Mutations in a minibinder against a glyoxalase/extradiol ring-cleavage dioxygenase

The target was a glyoxalase/extradiol ring-cleavage dioxygenase.

Target sequence: MRPFHLALPCANLQETRAFYTNVLGCKVGREDETWVDLDLFGHQLVFHYCGGAVLEQYFNPVDKHQVPMPHFGVILKPQQFDELAARLRGNVNFVIEPCRRFKGTPGEQDTMFFHDNNGYALEFKAFEDDRFIFEPFVD

Starting binder: SEYTLEEVSAMARVRGFLEQQEMQGYKGVTGEDMAKMERLRVLAERLANPAALTEQEMAQIAAEMNRILAQLQ

A model of the two together, with the target as the first chain:
């Protein structure tokens, strides 16, 4: 598998670095005065300080919830999800607290949704059966 | 000096809370609650710009942020 790459502007570089390292447990890759590379579960996430600008956030009604857009994250193995969720408890403001969905179906998964220090939304998921990452959830 | 876990967590939780209140149009929020939220904004901004702060002052600001946030939840 080839790593995904995402670059985002951030409001405060040192604060963002600290959030992703101290709160999420990411390791820093390369860094400079105005940017930092982070190892987000094997994917390259880069933050740039661009005069304090951040991307605008929208809300989209999905399944009777206001889902923040854009959002990003990683589909984790179940154990990785549980470890991250435990690490995040009491340390972030959850939009959707870690919960199990679609129990007893092929699409059975854990999900959680929270904001980073910039207001960007992160969603992490874990499937009970990874074959269904791309399979339809309907019987 | 780098931020501690408590300091960065406090900033993230406060900003997430304030964003959610703004999204909801401050529905059901009292004037006393608004004053507390304004205090949180000031504290988060101070902690985000630590050049004039000691490590002790940073920890004190984060602790105050947590105390005020608990009063709002």
């Amino acid at each position: 598998m080839r790593p995904f790459h995402l670059a985002l502007p951030c409001a405060n570089l040192q604060e963002t670095r600290a959030f992703y390292t101290n709160v999420l447990g990411c390791k820093v890759g390369r860094e400079d005065e105005t940017w930092v590379d982070l190892d987000l579960f094997g994917h390259q996430l880069v933050f740039h300080y661009c005069g304090g600008a951040v991307l605008e956030q929208y809300f989209n009604p999905v399944d009777k919830h206001q889902v923040p857009m854009p959002h990003f994250g990683v589909i984790l193995k179940p154990q990785q999800f549980d470890e991250l969720a435990a690490r995040l408890r009491g340390n972030v403001n959850f939009v959707i607290e870690p919960c199990r969905r679609f129990k007893g179906t092929p699409g059975e998964q854990d999900t959680m949704f929270f904001h980073d220090n910039n207001g960007y939304a992160l969603e992490f998921k874990a499937f009970e059966d990874d074959r269904f990452i791309f399979e339809p959830f309907v019987d | 000096s780098e931020y501690t876990l408590e300091e960065v967590s406090a900033m993230a939780r406060v900003r997430g809370f304030l964003e959610q209140q703004e999204m909801q149009g401050y529905k059901g929020v009292t004037g006393e609650d608004m004053a507390k939220m304004e205090r949180l904004r000031v504290l988060a901004e101070r902690l985000a710009n630590p050049a004039a702060l000691t490590e002790q002052e940073m920890a004190q600001i984060a602790a105050e942020m947590n105390r005020i946030l608990a009063q709002l939840q």

All structures and binding outcomes here were computed, not measured.

By the model's reckoning, the Leu5→Val/Ala12→Tyr mutant bound about as well as the starting design, which was retained. In the binder's first helix, Ala12 had touched only target Phe19. Tyr12 also reached Val92, Asn93, His115, Asp116 and Asn117, hydrogen-bonding to the backbones of Asn93 and His115. However, position 5 lost target Val23, and binder Ser9 and Arg13 lost hydrogen bonds to the target backbone, so gains and losses may have cancelled.

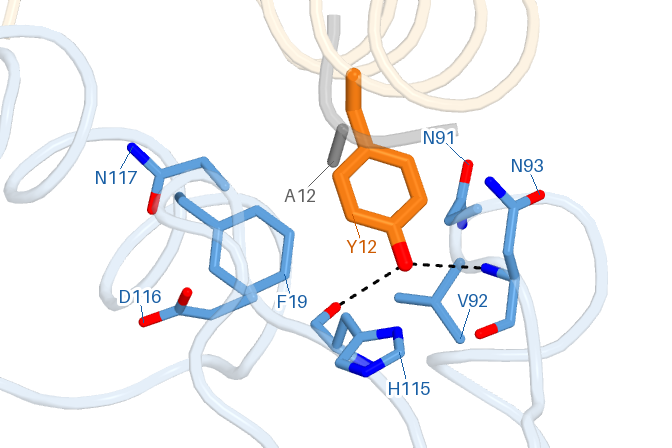
Ala12→Tyr near target Phe19, Asn93 and His115, with the old side chain gray, the new one orange and target residues blue. Here and below, any dashes link polar atoms that lie close in one sampled model; the text counts only contacts that most of the models share.

Val8→Ala/Arg13→Leu gave a tighter predicted binder than the starting design, and both mutations were kept. Ala8 still met target Ala18 but no longer Phe19. Leu13 exchanged arginine's hydrogen bond to target Gly90 for contact and a backbone hydrogen bond with Asn93, while binder Gln20 lost its bond to Asn93. Neither mutation could be credited separately.

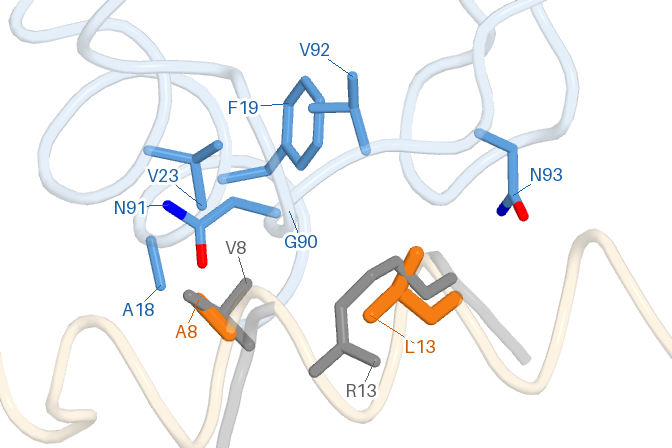
Val8→Ala/Arg13→Leu with target Ala18, Phe19 and Gly90 through Asn93.

Adding Glu19→Asn/Ala48→Asn was expected to make binding much weaker, and the pair was dropped. Glu19 had grazed target Gly119, and the backbone of Ala48, in the second helix, had hydrogen-bonded to target Asn12. The mutant could not be placed reliably, leaving the cause unclear.

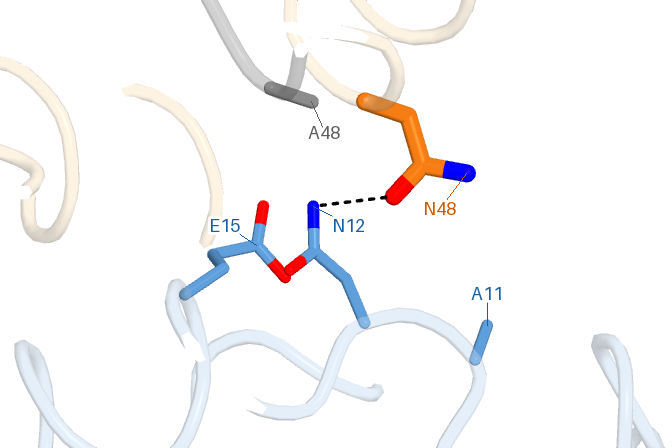
Ala48→Asn with target Ala11, Asn12 and Glu15.

Relative to the best design so far, Leu5→Ala/Glu55→Asp made the modelled interaction much weaker and was discarded. Ala5 kept target Asn22 but lost Val23, and binder Arg15 lost its packing against target Glu15. Position 55, in the third helix, had no lasting contact either way, making position 5 the likelier cause.

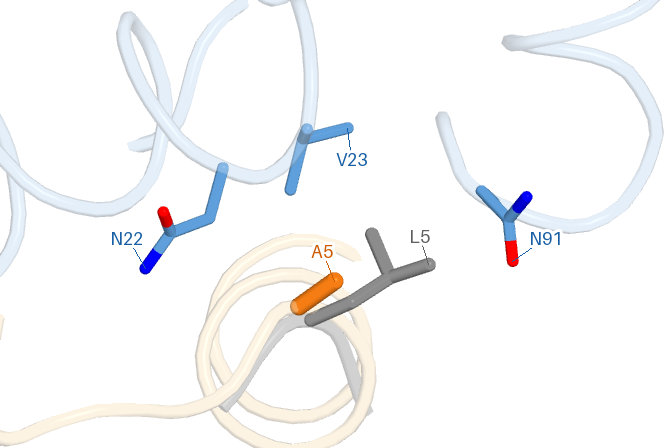
Leu5→Ala with target Asn22, Val23 and Asn91.

Leu13→Met was predicted to bind worse than the best design so far, so leucine stayed. Both residues lay against target Asn91, Val92 and Asn93 and made the same backbone hydrogen bond. The contacts did not explain the loss, though the more flexible methionine may cost more to hold in place.

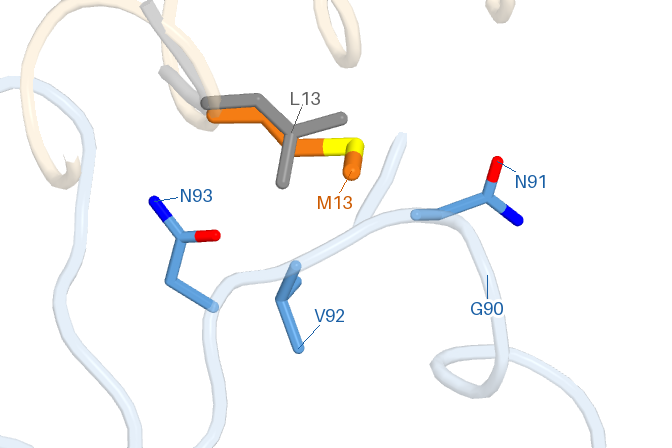
Leu13→Met beside target Gly90 through Asn93.

The model judged the Glu19→Arg mutant a stronger binder than the best design so far, and it was carried forward. Glutamate had only brushed target Gly119, whereas arginine lightly touched His115 as well. So small a change in contacts explained little, but the longer reach or the reversed charge may have suited this patch.

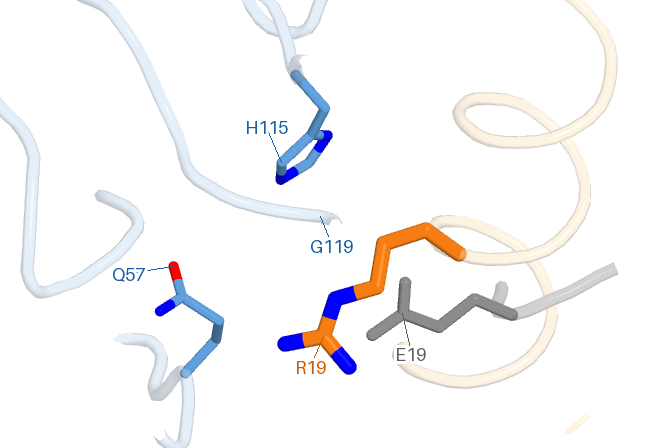
Glu19→Arg with target Gln57, His115 and Gly119.

Arg15→Tyr/Gln20→Met gave a far looser predicted binder than the best design so far and was rejected. Arg15 had formed a salt bridge with target Glu15, while Gln20 had no stable partner. No dependable binding arrangement emerged, but losing the charge pair, which neutral tyrosine cannot replace, was a plausible cause.

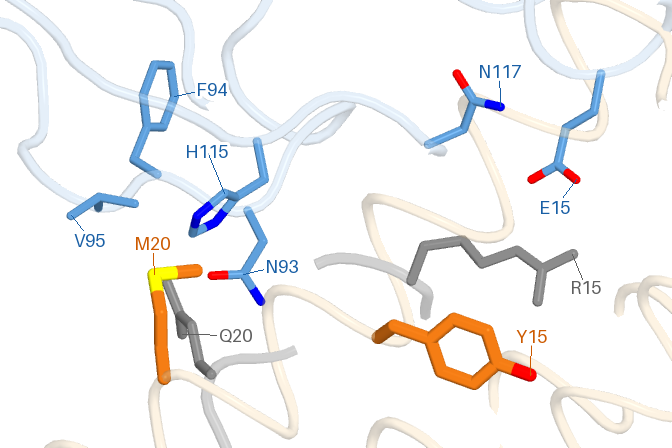
Arg15→Tyr/Gln20→Met laid onto the earlier design's pose, with target Glu15, Asn93 and Asn117.

Adding Leu5→Glu/Arg19→Lys was expected to leave binding about the same, and neither was adopted. Glu5 lost target Val23 and only skimmed Asn22. Lys19 kept the positive charge and sat against target Gln57, His115 and Gly119, more closely than arginine had. Binder Gly16 gained a backbone hydrogen bond to target Asn93 as Ser9 lost one to Asn91, suggesting an even trade.

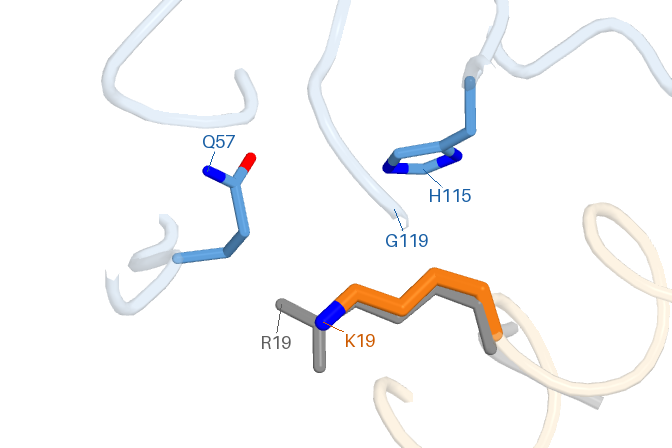
Arg19→Lys with target Gln57, His115 and Gly119.

Relative to the best design so far, Phe17→Ile/Ala48→Leu made the computed interaction far weaker and was dropped. Phe17 had made glancing contact with target Asn93, and Ala48 had its backbone bond to target Asn12. Leucine may have crowded that close approach, but the mutant's placement was too uncertain to tell.

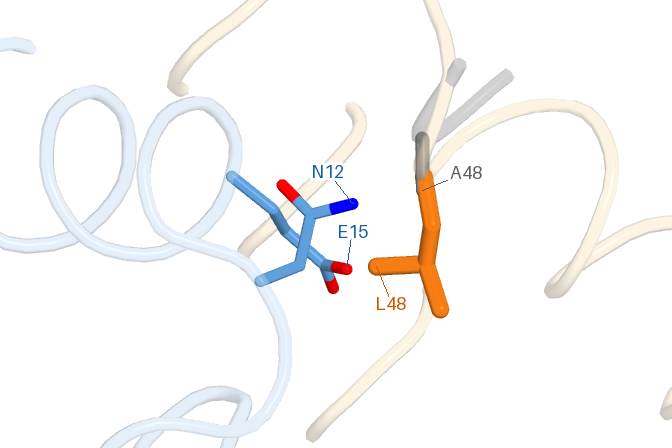
Ala48→Leu laid onto the earlier design's pose, with target Asn12 and Glu15.

Met11→Asp came out worse than the best design so far in the prediction, so methionine stayed. Met11 had rested against target Glu15. Aspartate kept the contact but put two negative charges together, which probably repelled each other. Binder Tyr3 gained contact with that glutamate, and Leu5 lost target Val23.

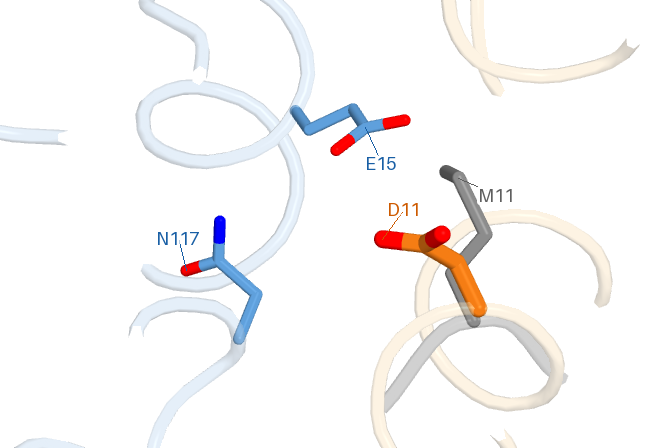
Met11→Asp with target Glu15 and Asn117.

By the model's reckoning, the Leu13→Arg/Gln20→Tyr mutant bound more strongly than the best design so far, and it took over. Arg13 kept the contacts with target Asn91 and Val92 and restored the hydrogen bond to the Gly90 backbone. Tyr20 just reached target Asn93, where glutamine had held no steady contact. Either could have helped, especially as arginine had earlier been removed in a mutant that also improved.

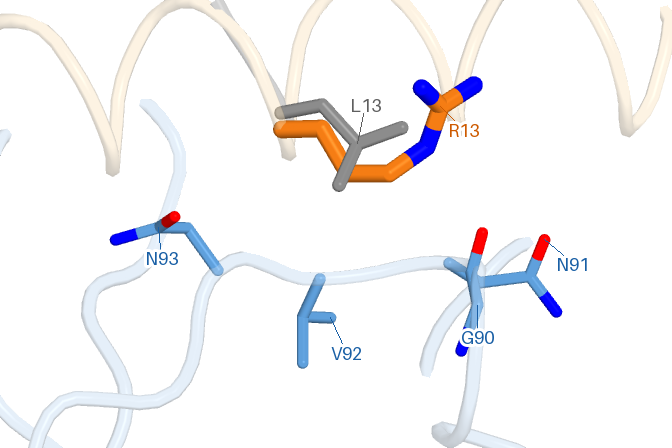
Leu13→Arg beside target Gly90 through Asn93.

Arg13→Tyr/Phe17→Met produced a much looser predicted binder than the best design so far and was discarded. The model could not settle on a complex. A rigid ring may have been unable to reproduce arginine's bond to target Gly90, although the loss of binder Phe17 could also have mattered.

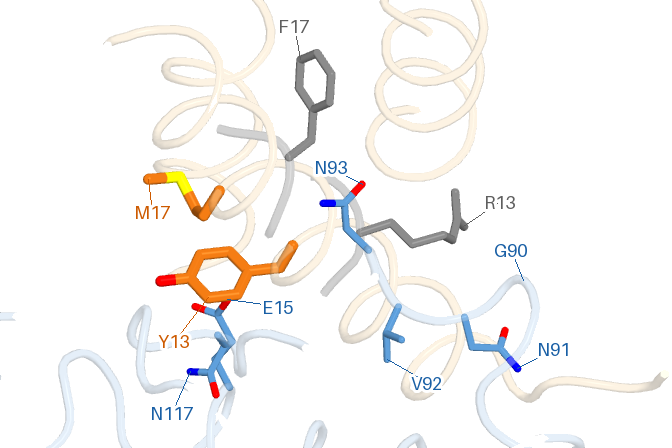
Arg13→Tyr/Phe17→Met laid onto the earlier design's pose, with target Gly90 through Asn93.

Adding Leu5→Ala alone was expected to weaken binding greatly, and it was not kept. Leucine had leaned on target Asn22, whereas alanine only grazed Asn22 and Val23. A methyl group was perhaps too short for this target helix. Contacts did not explain everything, since glutamate had touched only lightly yet was tolerated in a double mutant.

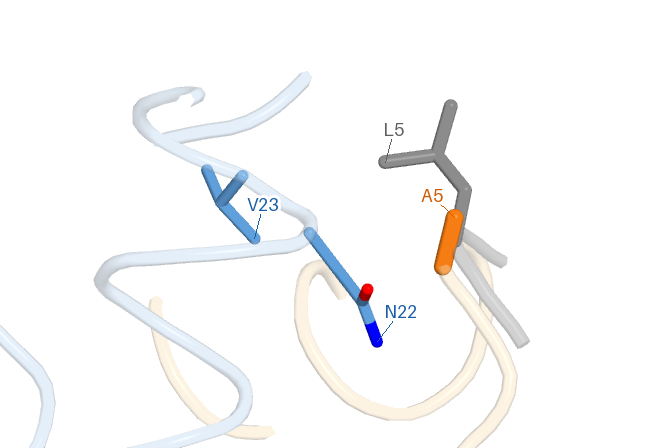
Leu5→Ala with target Asn22 and Val23.

Relative to the best design so far, Leu5→Ala/Gln71→Glu made the predicted interaction much weaker and was rejected. Contact with target Asn22 again became faint. Position 71, in the third helix, had no steady target partner before or after, and glutamate there did not rescue the alanine.

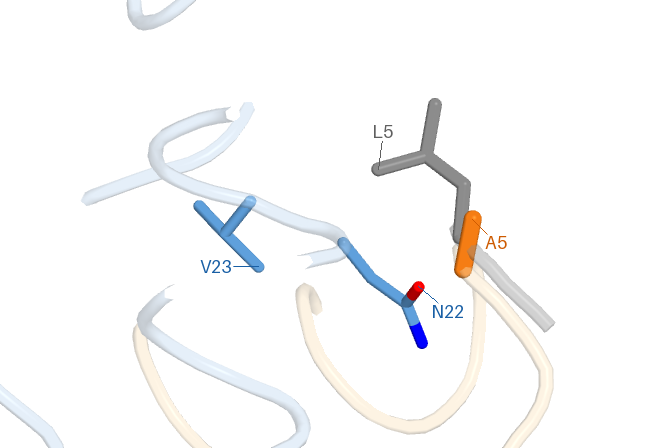
Leu5→Ala beside target Asn22 and Val23.

Ala12→Ile/Ala48→Ser was computed to bind worse than the best design so far and was dropped. Ile12 added target Val92, Asp116 and Asn117 to its Phe19 contact, and Ser48 preserved the bond to target Asn12. Binder Arg13 and Arg15 gained contacts, but Arg19 lost target Gln57. The wider interface did not account for the decline; isoleucine's branching near the backbone may have suited the helix poorly.

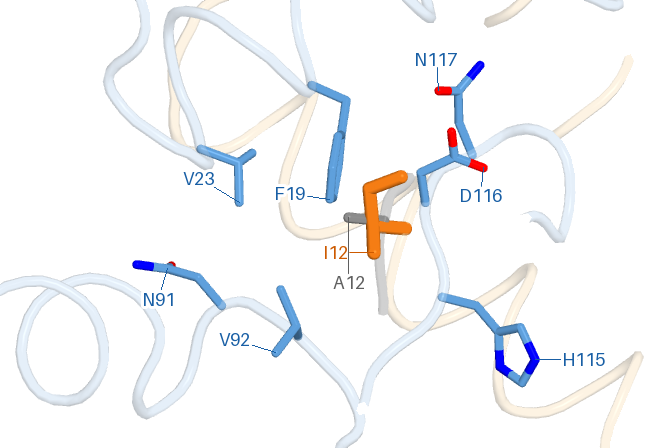
Ala12→Ile with target Phe19, Val92, Asp116 and Asn117.

The model rated the Ser1→Thr/Ala12→Lys mutant a far weaker binder than the best design so far, and it was not kept. Ser1 had made no lasting contact, while Ala12 had faced target Phe19. Burying a charge beside that ring would probably be costly, though no trustworthy complex was available to confirm this.

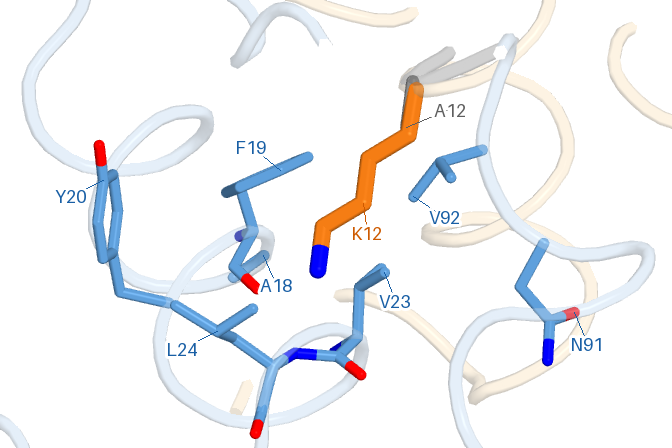
Ala12→Lys laid onto the earlier design's pose, with target Phe19, Val23 and Val92.

The best design overall carried Val8→Ala/Glu19→Arg/Gln20→Tyr, with position 13 back at arginine. It was predicted to bind far better than the start, through a confidently modelled interface.

Final binder: SEYTLEEASAMARVRGFLRYQEMQGYKGVTGEDMAKMERLRVLAERLANPAALTEQEMAQIAAEMNRILAQLQ

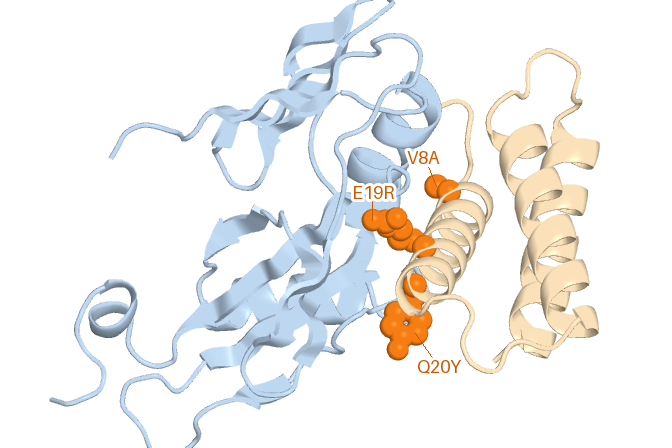
The final complex, with the target pale blue, the binder pale orange and side chains that differ from the start as orange spheres.

The predictions favored an interface carried by the binder's first helix. Binder Tyr3, just before it, and Leu5 met the target helix around Ala18 and Asn22, while small Ala8 and Ala12 faced target Ala18 and Phe19. Target Glu15 was served by uncharged Met11 and a salt bridge from Arg15. Binder Ser9 and Arg13 supplied hydrogen bonds to the target loop at Asn91 and Gly90. A long, positive side chain at binder position 19 suited target Gln57, His115 and Gly119, and arginine there was the only improvement tested alone. Binder Met23 gave target Phe59 a nonpolar partner, and the Ala48 backbone held target Asn12.

The predictions disfavored alanine at binder position 5, aspartate at 11 and methionine at 13. Less certainly, because only double mutants tested them, they also disfavored lysine or isoleucine at 12, tyrosine at 13, and replacing Arg15, Phe17 or Ala48. Extra contacts alone did not guarantee better predicted binding.